# A nanobody against dCTP deaminase, replacement by replacement

An aspartate on one strand of the target offers a binder both a negative charge and a stretch of backbone for hydrogen bonding. The target is the dUMP-forming dCTP deaminase of Alkalispirochaeta, or possibly one domain of it, and the binder is a 113-residue nanobody. Every structure and binding outcome here comes from computation, not measurement.

Target sequence: MILSGREIKSHLGERIVIDPFSDSQLNPNSYNLKLHNMLRVYRNRTLDMRVENFSDEVSIPPEGLLLEPQKLYLGRTVEFTATDGFVPMLEGRSSVGRLGLFIHVTAGFGDVGFRGFWTLEMFCVQPIRIYAGVEICQIFYHTLEGAYEPYQSGKYQNNQGIQHSLLYRDFQGS

Starting nanobody: EVQLVESGGGVVQPGGSLRLSCVASRIPDDYRITAWYRQTPGNQRDWLATILREGSTIYADSVKGRFTVSRDNAKNTVYLQMNSLRPEDTALYYCRDFLHGYWGQGTLVTVSS

Predicted structure:
Amino acid sequence: MILSGREIKSHLGERIVIDPFSDSQLNPNSYNLKLHNMLRVYRNRTLDMRVENFSDEVSIPPEGLLLEPQKLYLGRTVEFTATDGFVPMLEGRSSVGRLGLFIHVTAGFGDVGFRGFWTLEMFCVQPIRIYAGVEICQIFYHTLEGAYEPYQSGKYQNNQGIQHSLLYRDFQGS
Amino acid sequence: EVQLVESGGGVVQPGGSLRLSCVASRIPDDYRITAWYRQTPGNQRDWLATILREGSTIYADSVKGRFTVSRDNAKNTVYLQMNSLRPEDTALYYCRDFLHGYWGQGTLVTVSS
Repeated sequence: MILSGREIKSHLGERIVIDPFSDSQLNPNSYNLKLHNMLRVYRNRTLDMRVENFSDEVSIPPEGLLLEPQKLYLGRTVEFTATDGFVPMLEGRSSVGRLGLFIHVTAGFGDVGFRGFWTLEMFCVQPIRIYAGVEICQIFYHTLEGAYEPYQSGKYQNNQGIQHSLLYRDFQGS
Repeated sequence: EVQLVESGGGVVQPGGSLRLSCVASRIPDDYRITAWYRQTPGNQRDWLATILREGSTIYADSVKGRFTVSRDNAKNTVYLQMNSLRPEDTALYYCRDFLHGYWGQGTLVTVSS
């Protein structure tokens, strides 16, 4: 079952944290999350799964930032979110996607107990100017049936900023 | 490792006041989100209030106007000020850190004449 927007709001502070929260961002079945002004971009054109690929910070200025196609931009949500007993999920918004800007969230099917800012994998099909504070994606919550193991020690738990890929750690220690 | 320690519980008469403290170790102050709960024997924990990282507060209807949450970042401490206490407020009081999901051990509040 998916929580309605009314039900999301009824759990704020108790089982759902969305910080900051604004009623204007609430939808019938979800909550819109805003794009933070900080992005990260990988330094190298070629990425390698076996090594840590370093990234640089890029800020979105007040006049907006022009994104180029065929380039990965890592962003984050303005909002910190946490949940207890619900499965959080992120999706893009159709109005954003119709401009050819795609927001992929690899942890968009989140585990019960995920806490943090969401890292957004963003790419565009043609040049697009983006602005900080835009409601770039939406979060929604599923109920979970049965007993579960809380997510406590994953690579991205308690993320406090934009986290580039940690996949290289899966190759270490073997 | 994060540890949460509640204190300030005790015995108080109806209509009285009490201030609980929740001290956390090893949590960056800028990202702390802390909630207070209470539990009576045989019942689930009831949520009371939450203070968000920028200082905004959210209260359960049952305690609005009587309880206040505040934070002292210098002491890494969150407070629950409880006023106009009633016998129904007798419970074990817990704090919880939403950033890491940890609970404290609880502090007992008894309201009796």

Numbering runs sequentially along each chain and follows no antibody scheme. The aspartate is the target's Asp19, which meets the binder's CDR2. The target's Val17 and Phe80 form a hydrophobic patch under CDR1 and CDR3, and its Gly13–Glu14 loop presents backbone to the framework and CDR2. Replacements always refer to the binder, and each mutant is built on the best design so far, initially the starting nanobody.

## The hydrophobic patch and the glycine loop

The first mutant combines Tyr31 to Gly and Ile33 to Glu in CDR1 with Phe98 to Thr and Gly101 to Pro in CDR3. We'd expect much weaker binding than from the starting design. Tyr31 lay against the target's Phe117 and Gln160, Ile33 against Val17 and Phe80, and Phe98 against Glu14 and Val17. The mutant has no reliable placement, plausibly because it strips away nonpolar surface and brings a charge to the patch.

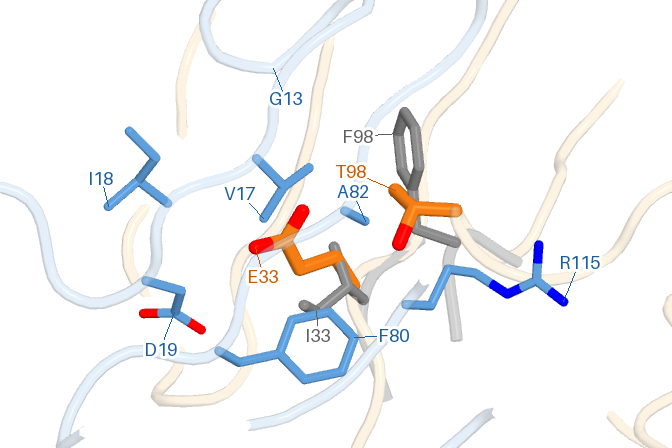
Phe98 to Thr and Ile33 to Glu, overlaid on the earlier pose near the target's Val17 and Phe80, with old side chains gray, new ones orange and target residues blue. The close-ups each come from a single predicted structure, whose polar contacts are dashed; the text counts only contacts that most of the models share.

For Thr50 to Leu in CDR2 with Leu99 to Ile in CDR3, the predicted outcome is a large loss. Thr50 hydrogen-bonded to the backbone of the target's Gly13, and Leu99 rested on Phe80. No dependable pose emerges. Leucine has no hydroxyl to keep Thr50's bond, though either replacement could be responsible.

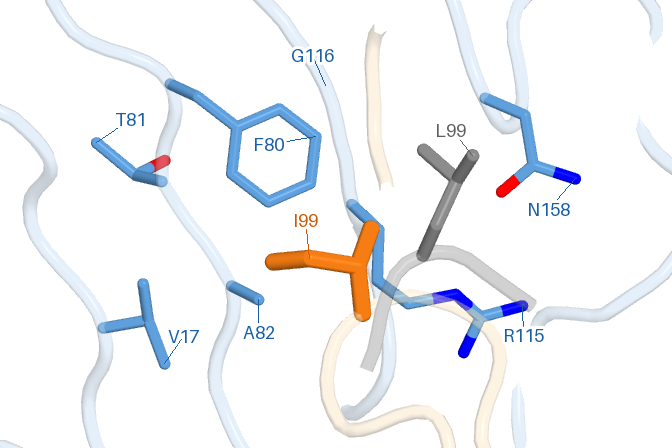
Leu99 to Ile, overlaid on the earlier pose near the target's Phe80 and Arg115.

Pro28 to Trp in CDR1 with Arg53 to Ile in CDR2 is predicted to bind indistinguishably from the starting design, which stays in place. Neither residue at 28 makes lasting contact. Ile53 gives up arginine's salt bridge to the target's Asp19 but keeps its own backbone hydrogen bond there and reaches Phe80, while the binder's Leu52 gains Val17. The salt bridge appears replaceable.

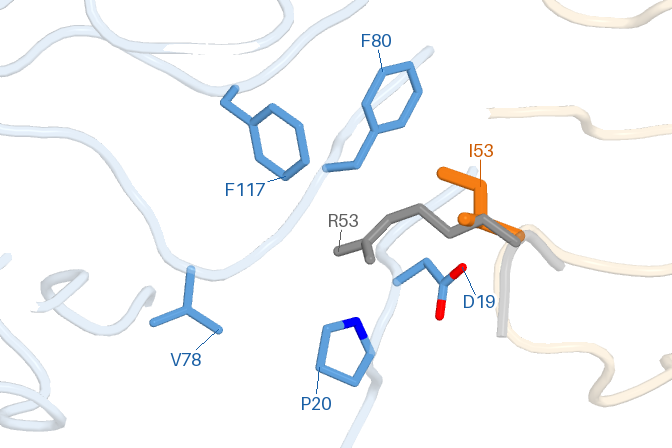
Arg53 to Ile beside the target's Asp19 and Phe80.

Grafting on Ala35 to Leu in CDR1 and Phe98 to Tyr greatly loosens the modelled grip. Ala35 only grazed the target's Gly13, and Phe98 leaned on Glu14 and Val17. With the pose uncertain, we can only infer that leucine crowds the loop or that tyrosine's hydroxyl is poorly accommodated.

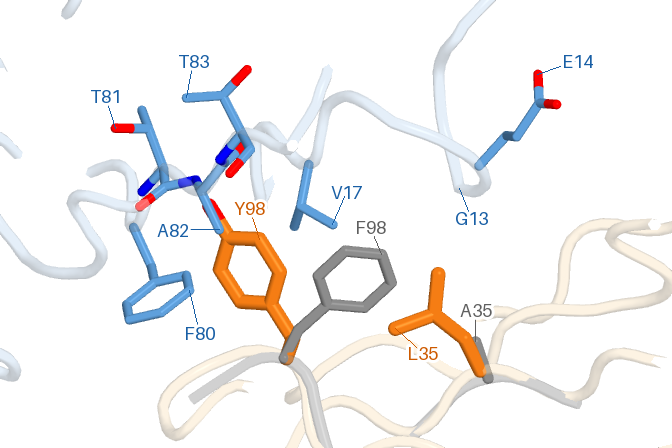
Phe98 to Tyr and Ala35 to Leu, overlaid on the earlier pose near the target's Gly13, Glu14 and Val17.

## CDR2 and its neighbors around the target's Asp19

With Leu52 to Arg, Arg53 to Leu and Glu54 to Arg in CDR2, plus Gly101 to Arg, we'd expect far weaker binding. Leu52 sat against the target's Asp19, with Glu54's like charge close by. Positive charge might seem to suit that spot, yet no convincing complex forms. Arginine may be too bulky at 52, or unwelcome at 101, where glycine brushed the target's Arg115.

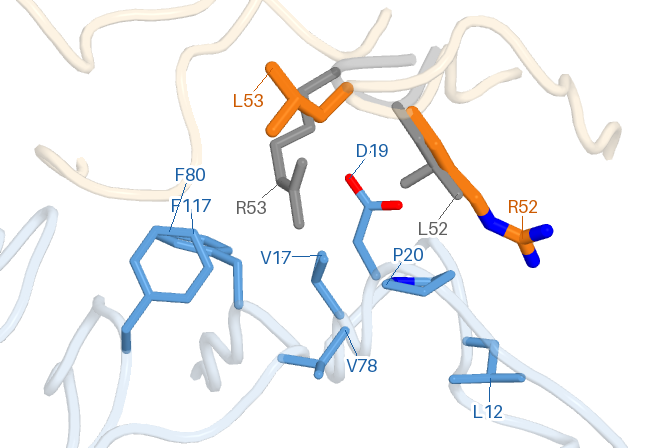
Arg53 to Leu and Leu52 to Arg, overlaid on the earlier pose around the target's Asp19.

The computed result of Pro28 to Asp, Tyr31 to Gln, Thr50 to Ile and Leu99 to Phe is a heavy loss. The old contacts of Tyr31 with the target's Phe117 and of Leu99 with Phe80 are put at risk, and the pose is unresolved. Isoleucine retains threonine's branching but lacks its hydroxyl, so the bond to the target's Gly13 is again a suspect.

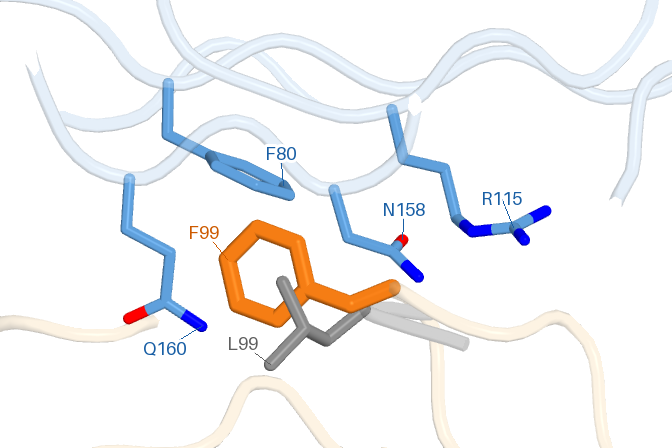
Leu99 to Phe, overlaid on the earlier pose near the target's Phe80 and Gln160.

Set against the starting design, Tyr31 to Leu with Arg53 to Tyr comes out about equal in predicted binding and is not adopted. Leu31 lets go of the target's Phe117 and Gln160, and Tyr53 retains only its backbone bond to Asp19. Neither original side chain seems essential.

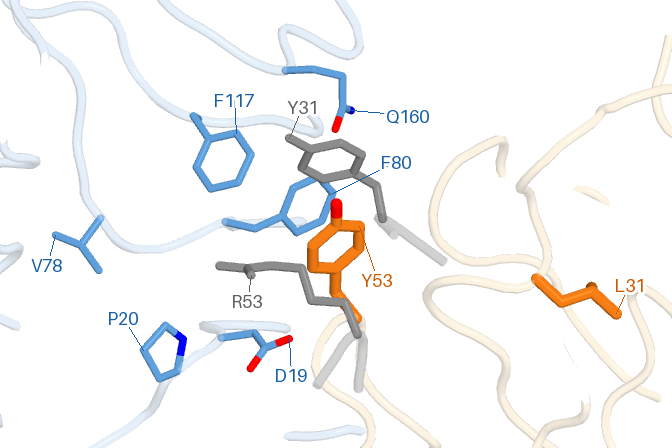
Arg53 to Tyr and Tyr31 to Leu near the target's Asp19, Phe117 and Gln160.

Introducing Thr50 to His and Arg53 to Gln sharply weakens the predicted hold. Their predecessors bonded to the target's Gly13 and Asp19 respectively, and the mutant cannot be placed with confidence. Since position 53 has tolerated quite different residues, the likelier cause is histidine, whose ring may not fit where threonine's small hydroxyl did.

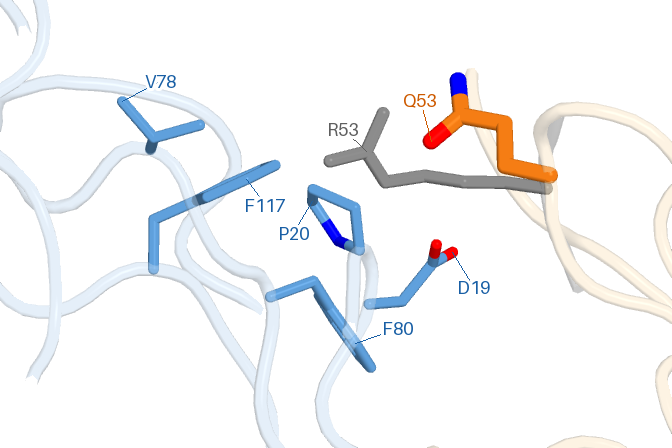
Arg53 to Gln, overlaid on the earlier pose near the target's Asp19 and Phe80.

## CDR3 and CDR2 at the charged edges

For Glu54 to Asp with Gly101 to Arg, we'd expect weaker binding than from the best design so far. Aspartate preserves the negative charge that lay near the target's Asp19, while arginine adds bulk and like charge by Arg115. The latter seems more disruptive, but there is no trustworthy pose to confirm it.

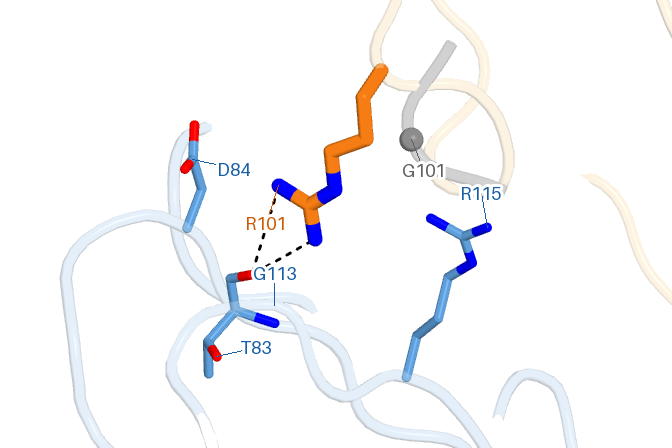
Gly101 to Arg near the target's Asp84 and Arg115.

Ile33 to Gly, Arg96 to Ala, Phe98 to Asp and Leu99 to Thr together bring a large predicted loss, leaving the starting design in place. Alanine cannot keep the salt bridge from CDR3's Arg96 to the target's Asp84, and the other replacements shrink the cover over Val17 and Phe80. No settled pose remains, probably because so much is removed at once.

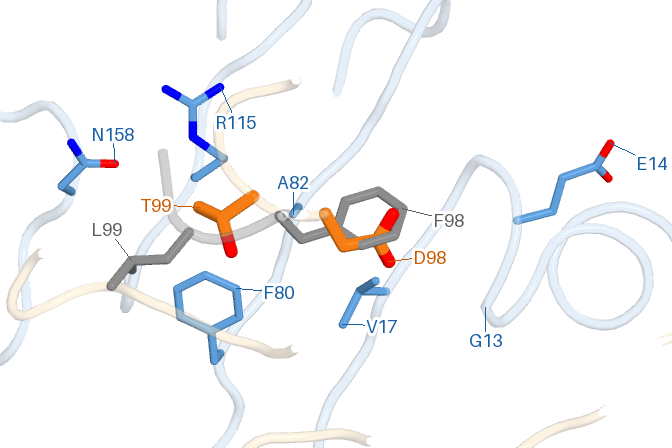
Phe98 to Asp and Leu99 to Thr, overlaid on the earlier pose near the target's Glu14, Val17 and Phe80.

The mutant with Arg53 to Met and Leu99 to Asn proves superior in computed binding and becomes the best design so far. Met53 keeps the backbone bond to the target's Asp19 without the salt bridge. Asn99 still touches Phe80, but the binder's 98 and 99 lose their backbone bonds to Arg115, and Ile33 slips off Val17. Glu54 no longer sits close to the target's Asp19, which may ease repulsion. Otherwise the contacts do little to explain the gain.

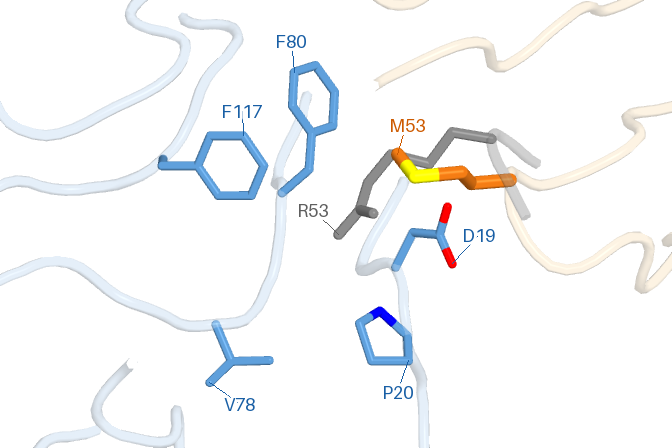
Arg53 to Met beside the target's Asp19 and Phe80.

Adding Tyr31 to Lys, Glu54 to Asp, Ile58 to Tyr in CDR2 and Phe98 to Lys improves the modelled grip, and all four are carried forward. Where Phe98 touched the target's Val17 and Ala82, Lys98 forms a salt bridge with Asp84 and hydrogen bonds to the Glu14 backbone and, through its own backbone, to Arg115. Tyr58 covers the target's Leu12 and Gly13 as isoleucine did, and the binder's His100 gains Asn158. These additions may outweigh Lys31 leaving the target's Phe117 and Asp54 bringing like charge back toward Asp19, but no single replacement can take the credit.

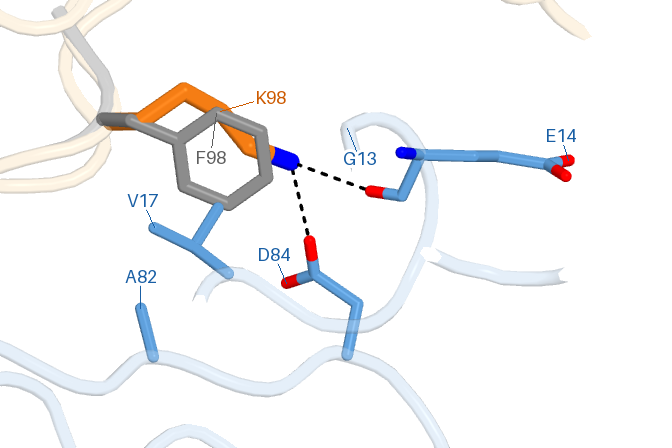
Phe98 to Lys among the target's Glu14, Val17, Ala82 and Asp84.

With Ile33 to Val, Leu52 to Tyr, Tyr58 to Asp and Gly101 to Arg, we'd expect binding far below that of the best design so far. Ile33 had come to span the target's Val17, Asp19 and Phe80, Leu52 lay on Asp19, and Tyr58 on Leu12. The pose becomes unreliable. Aspartate is a poor partner for leucine, and Arg101 again accompanies a loss, though the causes cannot be separated.

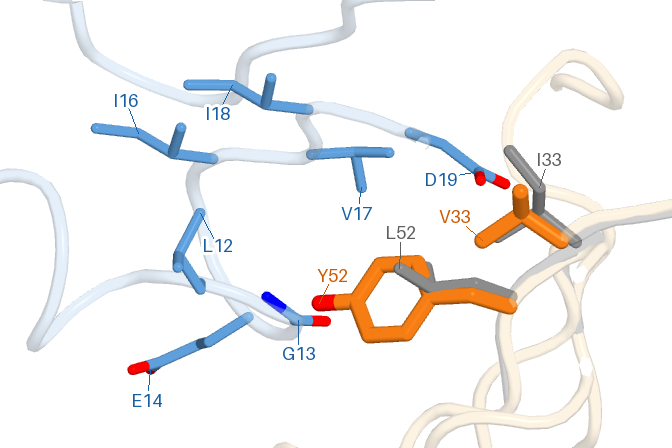
Leu52 to Tyr and Ile33 to Val, overlaid on the earlier pose near the target's Val17 and Asp19.

The predicted outcome of Asp54 to Ser with Lys98 to Trp is a gain, making this the best design so far. Ser54 replaces a like charge with side-chain and backbone hydrogen bonds to the target's Asp19, and it touches Pro20. Trp98 gives up lysine's salt bridge and hydrogen bonds but spreads its broad ring over the target's Arg15, Val17, Ala82, Thr83 and Asp84. The binder's His100 loses its contact with Asn158. Both replacements look chemically apt, and either or both may drive the gain.

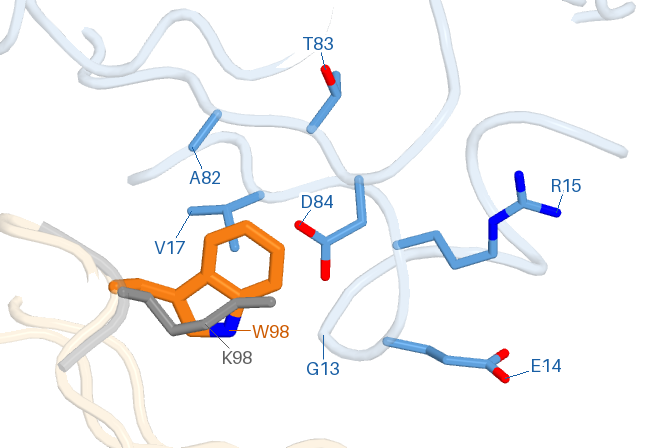
Lys98 to Trp among the target's Arg15, Val17, Ala82, Thr83 and Asp84.

## The side chains over the target's Phe80 and Leu12

Met53 to Tyr, Tyr58 to Val, Arg96 to His and Asn99 to Trp give a mutant whose predicted binding is greatly inferior. His96 loses the salt bridge to the target's Asp84, Val58 scarcely reaches Leu12, and Tyr53 lacks the contact methionine had by now made with Phe80. The binder's Ser54 and Trp98 also shed contacts. Trp99 adds the target's Phe117 and a backbone bond to Arg115, apparently too little to compensate.

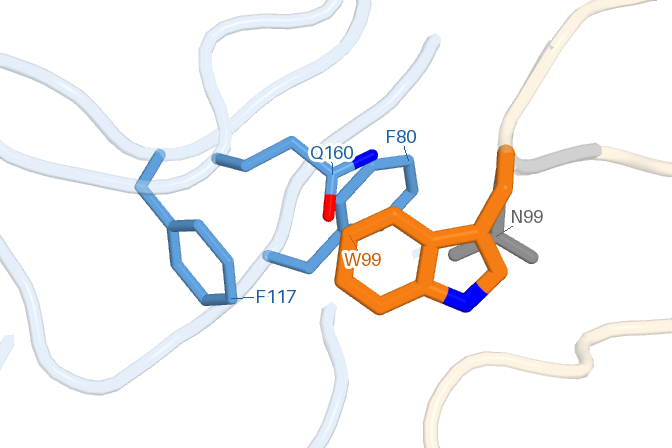
Asn99 to Trp near the target's Phe80, Phe117 and Gln160.

Grafting on Ile33 to Leu, Leu52 to Val, Tyr58 to Leu and Asn99 to Leu loosens the computed grip. The new residues at 52, 58 and 99 keep their predecessors' partners. However, Leu33 and Met53 no longer nestle against the target's Asp19, and Ser54 leaves Pro20. Shape seems to matter here as well as hydrophobicity.

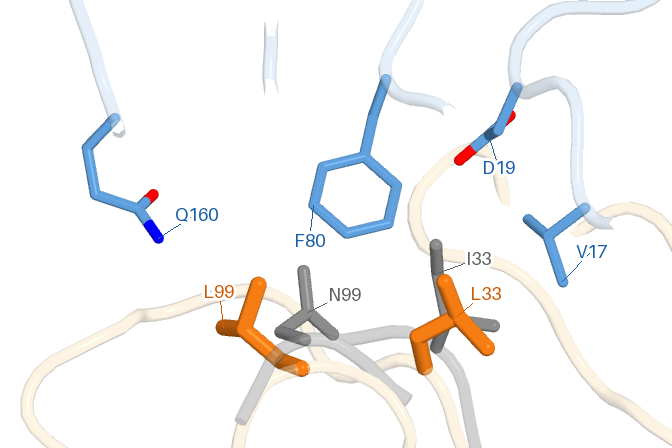
Ile33 to Leu and Asn99 to Leu near the target's Val17, Asp19 and Phe80.

For Ile33 to Asp with Tyr58 to Phe, we'd expect much weaker binding. Phenylalanine keeps the ring that covered the target's Leu12 and Gly13, but aspartate puts negative charge where isoleucine met Val17, Phe80 and Asp19. Burying that charge beside another would plausibly explain why no credible pose is found.

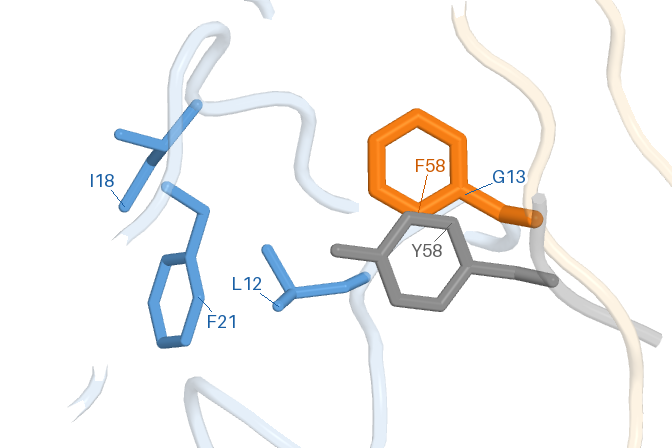
Tyr58 to Phe, overlaid on the earlier pose near the target's Leu12 and Gly13.

Ile33 to Leu with Tyr58 to Phe yields a predicted loss against the best design so far. Phe58 retains tyrosine's contacts, while Leu33 holds the target's Val17 and Phe80 but again misses Asp19. The previous mutant differs only at 33, so its larger loss points to aspartate suiting this spot less than leucine. The remaining deficit could come from either replacement.

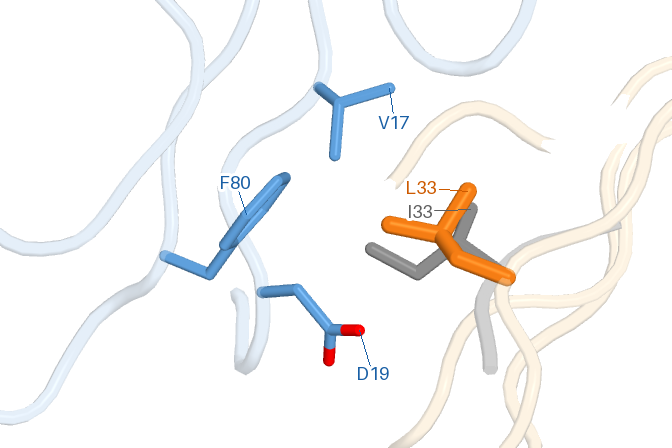
Ile33 to Leu beside the target's Val17, Asp19 and Phe80.

## What the target wants from a binder

The best design overall is the mutant that introduced Ser54 and Trp98, which also carries Lys31, Met53, Tyr58 and Asn99. It is predicted to bind far better than the starting nanobody, with a confidently modelled interface.

Final nanobody: EVQLVESGGGVVQPGGSLRLSCVASRIPDDKRITAWYRQTPGNQRDWLATILMSGSTYYADSVKGRFTVSRDNAKNTVYLQMNSLRPEDTALYYCRDWNHGYWGQGTLVTVSS

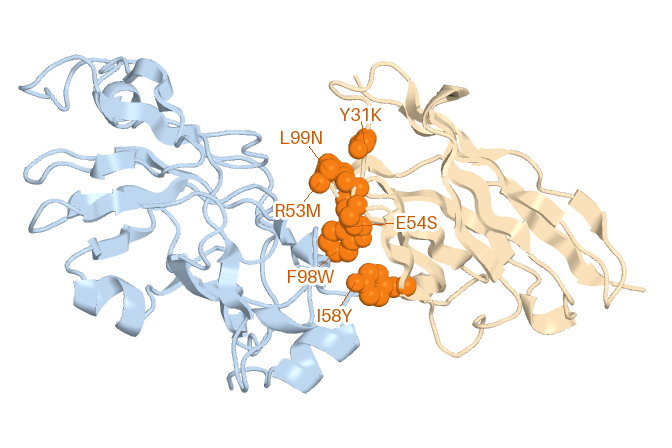
The final complex, with the target pale blue, the binder pale orange and side chains that differ from the start as orange spheres.

The predictions favor nonpolar cover for the target's Val17 and Phe80, from isoleucine at binder position 33 and a broad tryptophan at 98, with Met53 and Asn99 also touching Phe80. At the target's Asp19, they favor backbone hydrogen bonds from CDR2, leucine at 52 and a small neutral hydroxyl at 54, with no need for a salt bridge from 53. They also favor keeping Trp47 and Thr50 bonded to the target's Gly13 backbone, Tyr58 over Leu12, and Arg96 paired with Asp84. Binder positions 28 and 31 appear to contribute little.

The predictions disfavor acidic or smaller residues at binder position 33, larger ones at 50 and 52, loss of arginine at 96, and replacement of Gly101. Most of these warnings rest on mutants with several replacements, so they describe patterns and do not establish individual causes.